# Changing a helical minibinder against a Thermofilum exosome protein

The site on this exosome protein from Thermofilum posed a problem of mixed chemistry. Leucines and phenylalanines offered a nonpolar surface, but glutamates, lysines and an arginine lay right beside them. A binder had to cover the former without burying the latter unpaired.

Target sequence: MELPGLKEPVRIELSCHVHATEDEQKVLRALWNVLPEHMRESGRVSVTSFKARGYYGNPILIITASVSGPEAKEVLEHLFEKLSSEDRKYLSATLNARLQGGKLYLRLNKQKAYAGVIGLSEGDDVIRVVVSFKRK

Starting binder, 73 residues: GVEEFLEEAPKGASGEEIRRRLKEFAEEEPFDVVMFAIFDHMAKAAKSGNKEFFSMLLSIAAELLEEQEERSQ

Predicted complex (target, then binder):
């Protein structure tokens, strides 16, 4: 089964803030829990970090995990598989606000992710997911 | 309805037929209902490893949203 013009995910980027009072390793674990488990050892996930400043000038470490190529679709499939029916309903009802410029923007609950659960969140302290698509 | 169609579509419907029918459903039923059914079946496709159906449904969902935004202009 093949469709002309099928949009393919080509990159997924996860990012999360590590506040000064947080354990960096716990935040990193939350990021890894969003990804399919086999990818932790694949060498296909690029993990970087950089320091930034928050609104009041406070230091914040930002950890980014990214996946490019065919594995990006696998990550997106994993997210859809693990989201609850309630979260999928909310996502479908809010899709117009999240699908912009060839990208899909999701925000996931950071504390649930640390516990191994993928769930949507609208708070400020979230895991940000950006899915980039390629036309054709 | 749309849910029953999506349950049977992987068994024999062509991609062009699925696109056409989903666009018809989107005009006949509440848009949110159609979009949720698509997302629910994307989750089922992911669980069963049907990568082609997952990708096709995602593409159609994006097209439906784009078309709905164009009609509201």
């Amino acid at each position: 089964m093949e469709l002309p013009g099928l949009k393919e995910p080509v990159r997924i980027e996860l990012s999360c803030h590590v506040h000064a009072t947080e354990d960096e390793q716990k935040v990193l674990r939350a990021l890894w829990n969003v990804l399919p488990e086999h990818m932790r050892e694949s060498g296909r996930v690029s993990v970087t970090s950089f320091k930034a400043r928050g609104y009041y000038g406070n230091p914040i470490l930002i950890i980014t995990a990214s996946v490019s190529g065919p594995e990006a679709k696998e990550v997106l499939e994993h997210l859809f598989e693990k989201l609850s029916s309630e979260d999928r309903k909310y996502l479908s009802a809010t899709l117009n606000a999240r699908l912009q410029g060839g990208k899909l923007y999701l925000r996931l609950n950071k504390q649930k992710a640390y516990a191994g659960v993928i769930g949507l969140s609208e708070g400020d302290d979230v895991i940000r997911v950006v899915v980039s698509f390629k036309r054709k | 309805g749309v849910e029953e169609f999506l349950e049977e579509a992987p068994k024999g419907a062509s991609g062009e037929e699925i696109r056409r029918r989903l666009k018809e459903f989107a005009e006949e039923e509440p848009f949110d209902v159609v979009m949720f059914a698509i997302f629910d079946h994307m989750a089922k496709a992911a669980k069963s490893g049907n990568k082609e159906f997952f990708s096709m449904l995602l593409s159609i969902a994006a097209e439906l949203l784009e078309e709905q935004e164009e009609r509201s202009q």

Every structure and every effect on binding described here was computed, not measured.

The binder met the target mainly through its third and fourth helices. Its F39, M42 and F54 gathered around target F80, while its D40 and K51 formed salt bridges with target R88 and E77. Each design was made from the current lead and compared with it, beginning with the starting binder.

## G15T

G15T left predicted affinity essentially unchanged, and the lead stayed as it was. Neither glycine nor threonine at this position in helix 2 made a steady contact with the target.

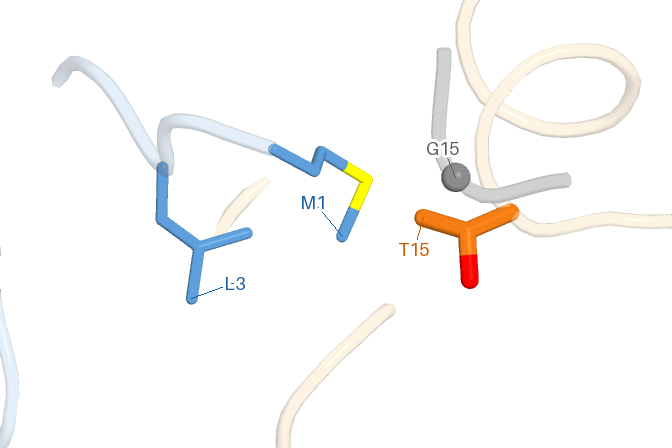
G15T near target M1 and L3, with the old side chain in gray, the new one in orange and target residues in blue. The close-ups each come from a single predicted structure, whose polar contacts are dashed; some don't hold up in repeat predictions, and the text doesn't count them.

## A46F

With A46F, predicted affinity fell sharply. The alanine in helix 3 had rested against target E77 and E81, and the variant could not be placed with confidence. The helices probably approached too closely here to admit a ring.

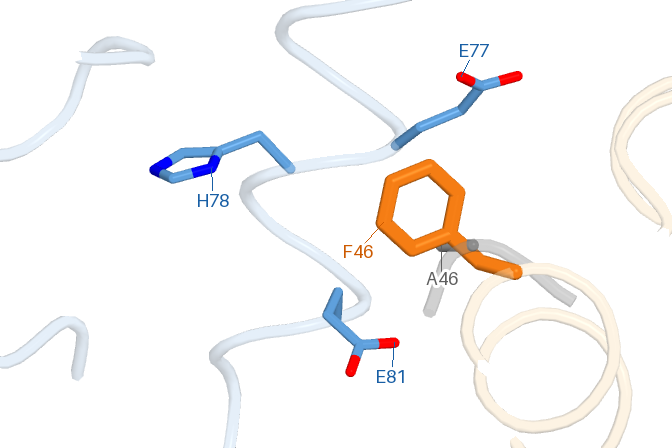
A46F with target E77, H78 and E81.

## F39M

F39M scored below the current lead. Methionine reached the same target residues from helix 3 as phenylalanine had: F80, L91, S92 and L95. The contacts alone therefore did not explain the loss, though a flat, rigid ring may have filled this patch better than a flexible chain.

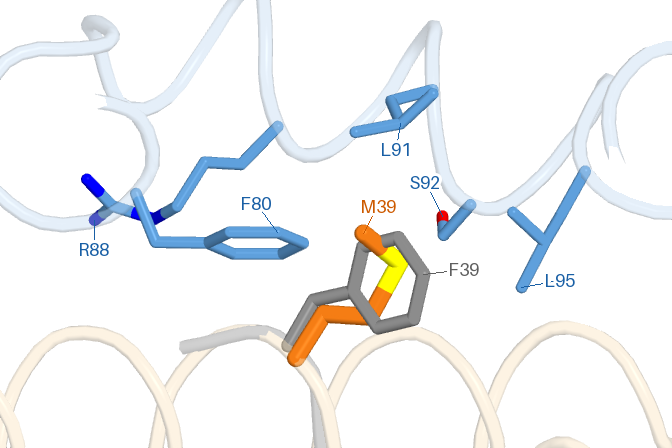
F39M among target F80, R88, L91, S92 and L95.

## A46Y and M56V

The predicted effect of A46Y with M56V was strongly negative, and no reliable pose emerged. Binder M56, in helix 4, had made no steady target contact, whereas A46 had lain against target E77 and E81. The earlier phenylalanine result made crowding at 46 the likelier cause, but the changes were not separated.

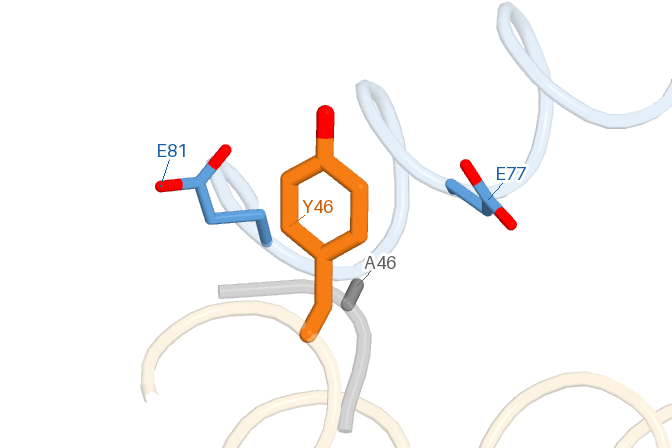
A46Y beside target E77 and E81.

## A62R

Predicted affinity fell with A62R. The alanine in helix 4 had only grazed target K7, and arginine extended to target L99 and F133. Reaching them was not enough, perhaps because it brought a positive charge onto nonpolar surface near a lysine.

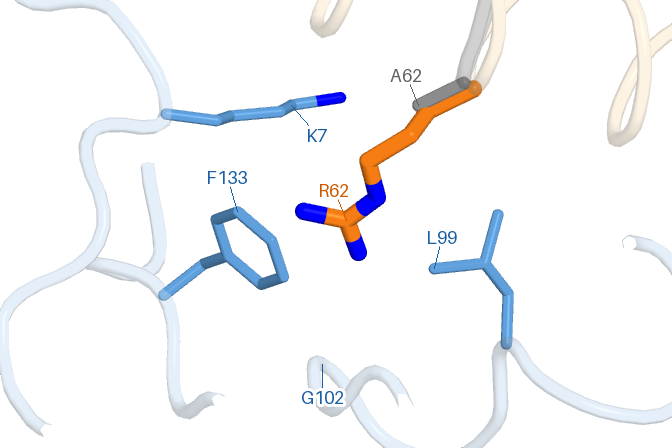
A62R with target K7, L99, G102 and F133.

## F36H and E69Q

F36H with E69Q scored above the starting binder and became the current lead. In helix 3, F36 had lain against target R88 and K89, and histidine kept only the K89 contact. In helix 4, E69 had scarcely reached target N96, whereas glutamine hydrogen-bonded to it. A more polar ring may have suited the charged rim, and an amide can both donate and accept hydrogen bonds, but neither change could be credited alone.

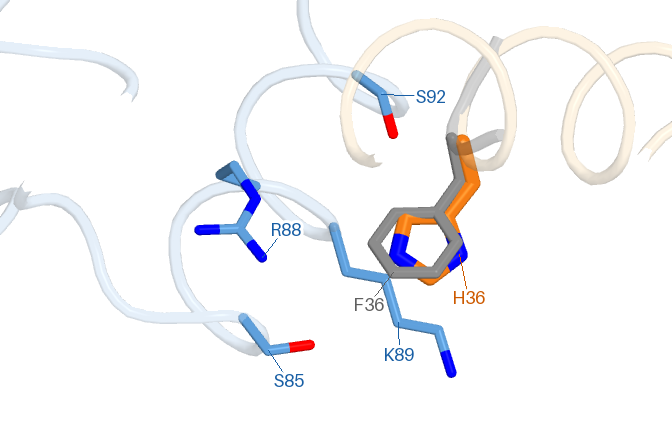
F36H with target S85, R88, K89 and S92.

## E66D

The predicted effect of E66D was neutral, so it was not kept. The change shortened an acidic side chain in helix 4, and neither version steadily engaged the target.

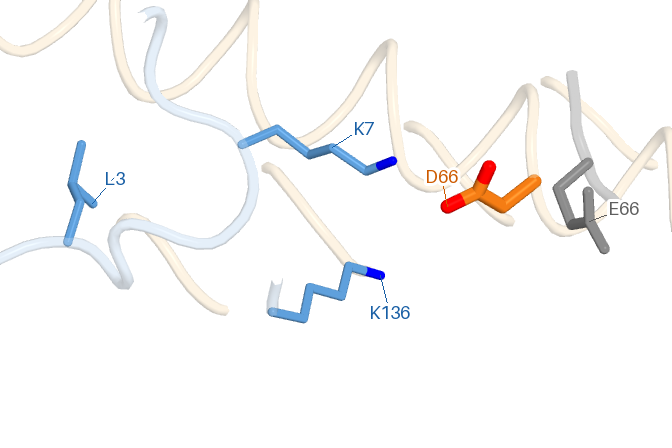
E66D near target L3, K7 and K136.

## K51Y

K51Y scored far below the current lead. The lysine in helix 4 had formed a salt bridge with target E77 and a backbone hydrogen bond with target K73. Tyrosine merely leaned against K73. Losing those polar interactions, especially the charge partner for E77, probably accounted for the drop.

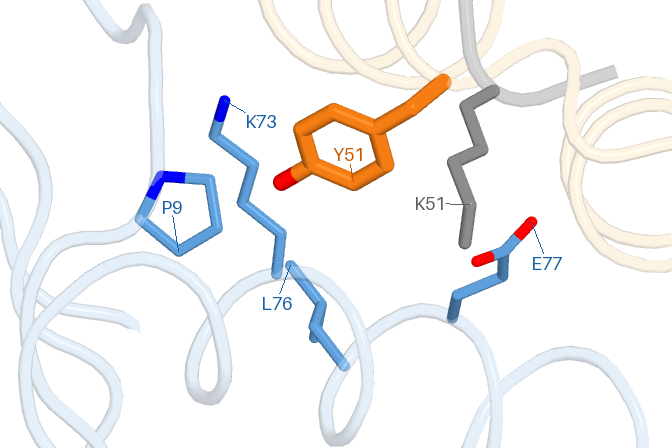
K51Y with target P9, K73, L76 and E77.

## F54E and A62V

Predicted affinity fell steeply when F54E was combined with A62V, and the model found no dependable placement. In the lead, F54 of helix 4 had covered target L76, E77 and F80, and A62 had touched target L6. A carboxylate against nonpolar residues and beside another glutamate was the obvious suspect, although valine's share remained unknown.

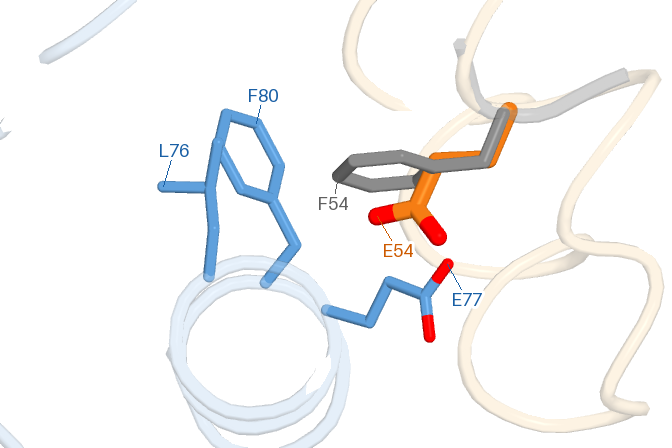
F54E with target L76, E77 and F80, the variant laid onto the lead's pose.

## K47P and F54M

K47P with F54M had a strongly negative predicted effect. The lead's contacts, K47 on target E81 and F54 on target L76, E77 and F80, gave way to an uncertain pose. Proline, lacking a backbone NH, could have distorted helix 3, and methionine could have been a poor substitute for the ring.

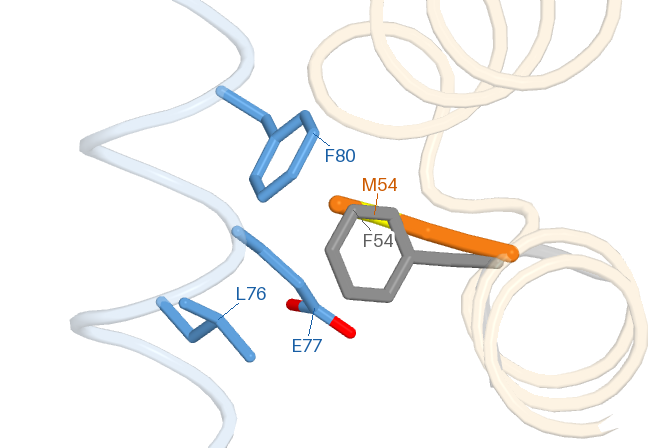
F54M with target L76, E77 and F80, the variant superposed on the lead's pose.

## K47L and F54E

The design carrying K47L and F54E also scored far below the current lead, again without a trustworthy pose. Leucine removed a positive charge beside target E81, and glutamate replaced the ring over target L76 and F80. The recurring losses suggested that F54 mattered, but it was never changed alone.

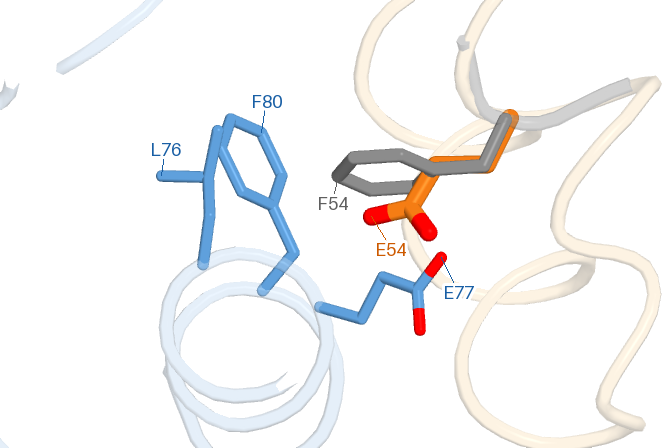
F54E beside target L76, E77 and F80, with the variant placed in the lead's pose.

## A43Q and K51V

A43Q with K51V brought a large fall in predicted affinity, and the binder's position became uncertain. A43, in helix 3, had sat against target R88, where glutamine may have been too bulky. Valine at 51 could not pair with target E77, a loss shared with K51Y that might have been sufficient by itself.

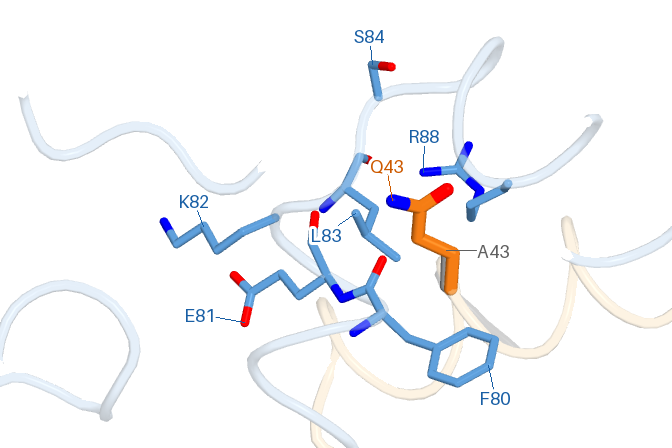
A43Q near target F80, E81, S84 and R88, the variant laid onto the lead's pose.

## S55K and E66R

The predicted effect of S55K with E66R was strongly negative. In helix 4, S55 had hydrogen-bonded to target K73, and the lysine instead formed a salt bridge with target E8. R66 touched target P4, where glutamate had made no steady contact, and binder K51 now lay against K73. The added contacts did not explain the loss. Possibly the serine's bond mattered more, or extra positive charge was unwelcome near target K7 and K73.

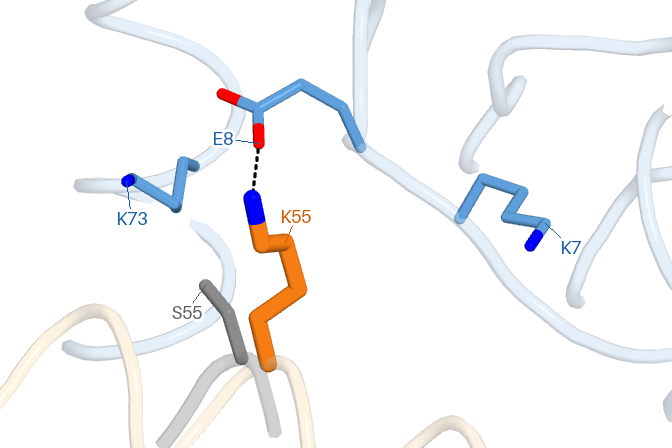
S55K with target K7, E8 and K73.

## M35T and M42V

M35T with M42V scored far below the current lead and yielded no convincing complex. These methionines in helix 3 had reached target S92 and F80, respectively. Threonine and valine are shorter and branch at the beta carbon, so they may have cost both reach and helix stability.

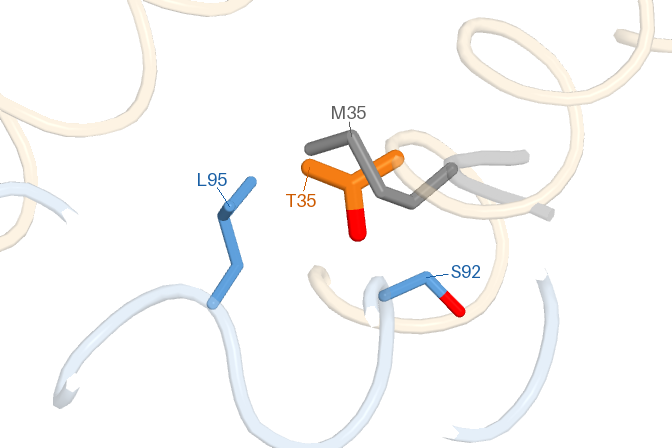
M35T with target S92 and L95.

## F39Y and F54H

Predicted affinity fell heavily with F39Y and F54H, and the binder moved to a different pose. Both phenylalanines had lain on target F80 and its neighbors. Now Y39 touched target S15 and I62, and H54 touched target F50. Making both rings more polar apparently cost the binder its hold on the original patch.

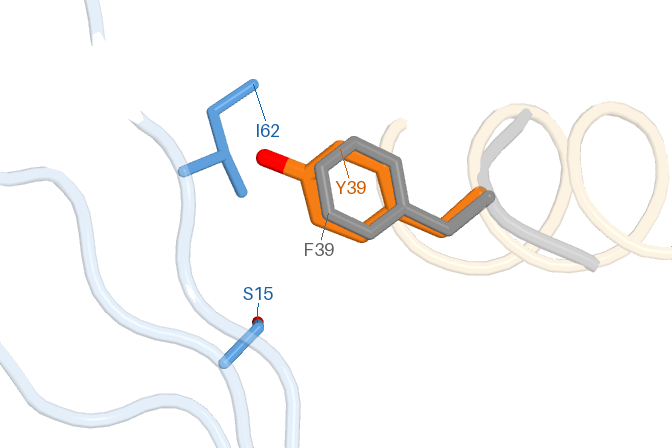
F39Y with target S15 and I62, the lead laid onto the variant's pose.

## A62W

With A62W, predicted affinity rose sharply, and this design became the current lead. Alanine had touched only target L6, whereas tryptophan spread across target K7, L99, G102 and F133. Helix 3 gained contacts too: binder D32 formed a backbone hydrogen bond with target S92, M35 reached target L95, and H36 met target R88. Arginine had also reached L99 and F133, so the benefit probably came from covering them with an uncharged, largely nonpolar group.

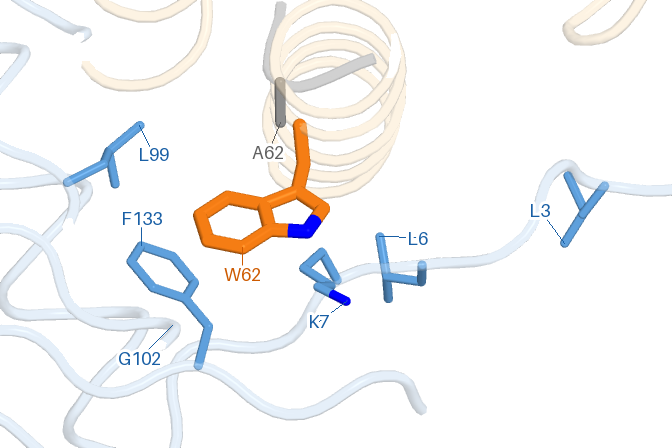
A62W among target L3, L6, K7, L99, G102 and F133.

## A43K

A43K scored below the current lead. Alanine had touched only target R88. Lysine added contacts with target F80 and E81, including a hydrogen bond to the E81 backbone, but set its charge close to R88. Binder D32 and H36 lost their hydrogen bonds to target S92 and S85, while binder S59 and L65 gained contacts with target K7 and N96. Repulsion from the arginine plausibly outweighed the gains.

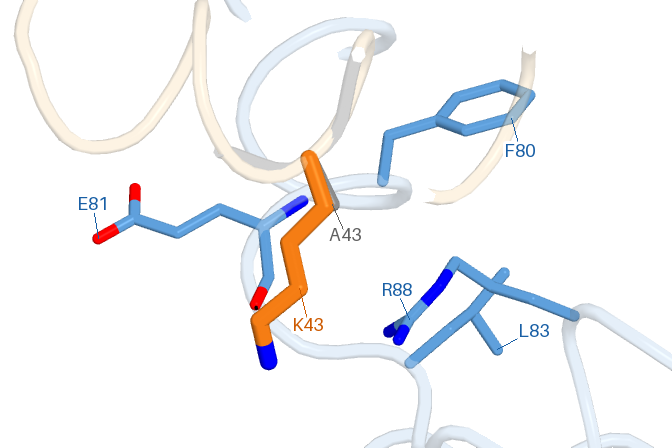
A43K with target F80, E81, L83 and R88.

## W62L

The predicted effect of W62L was positive, and the change was kept. Leucine retained tryptophan's contacts with target K7 and F133 but gave up L99 and G102. Elsewhere, binder R19 met target L3, A46 met target E81, and S59 hydrogen-bonded to the backbone of target K7, while H36 lost its bond to the backbone of target S85. A medium-sized nonpolar side chain may have covered F133 while letting the helices seat more comfortably.

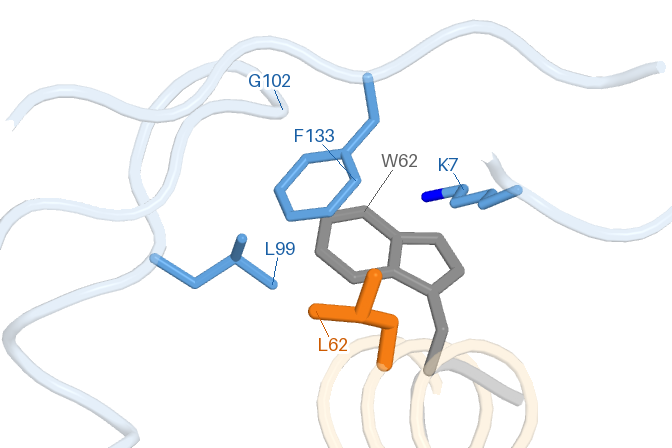
W62L with target K7, L99, G102 and F133.

## The resulting binder

The best design carried F36H, A62L and E69Q relative to the start. Its predicted affinity was far higher than the starting binder's, and its interface was modelled with confidence.

Final sequence: GVEEFLEEAPKGASGEEIRRRLKEFAEEEPFDVVMHAIFDHMAKAAKSGNKEFFSMLLSIALELLEEQQERSQ

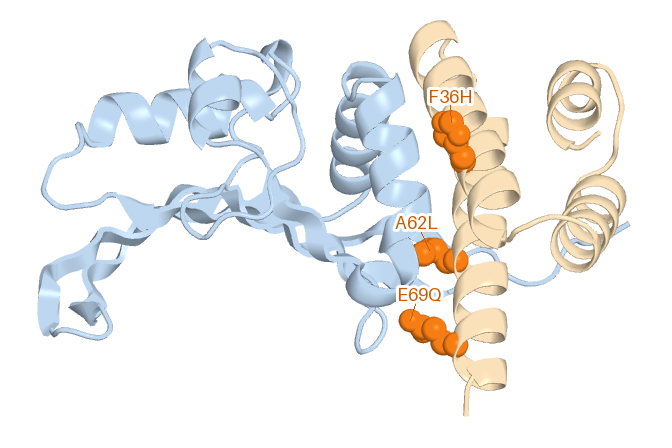
The whole final complex, with the target in pale blue, the binder in pale orange and the side chains that differ from the start as orange spheres.

## What this target wanted from a binder

The predictions favored a nonpolar core, with binder F39, M42 and F54 around target F80, and M35 and L65 against target L95. Phenylalanine was preferred to methionine at 39, while the case for keeping M35, M42 and F54 rested on paired changes. Position 62 did best with a sizeable nonpolar side chain against target F133, leucine ahead of tryptophan and both ahead of alanine.

Around that core, the favored designs matched the target's polar groups: binder K51 with target E77, D40 with R88, S55 with K73, and Q69 with N96. Of these, only K51 was changed alone, and Q69 was favored only in company with H36. Alanine remained the preferred residue at 43 and 46, where the helices appeared to lie close together.

The predictions argued against rings at 46, positive charge at 43 or 62, loss of the lysine at 51, and polar replacements for the core phenylalanines. Extra contacts were no guarantee of a predicted gain, which seemed to depend on a side chain's size and charge suiting the surface it reached.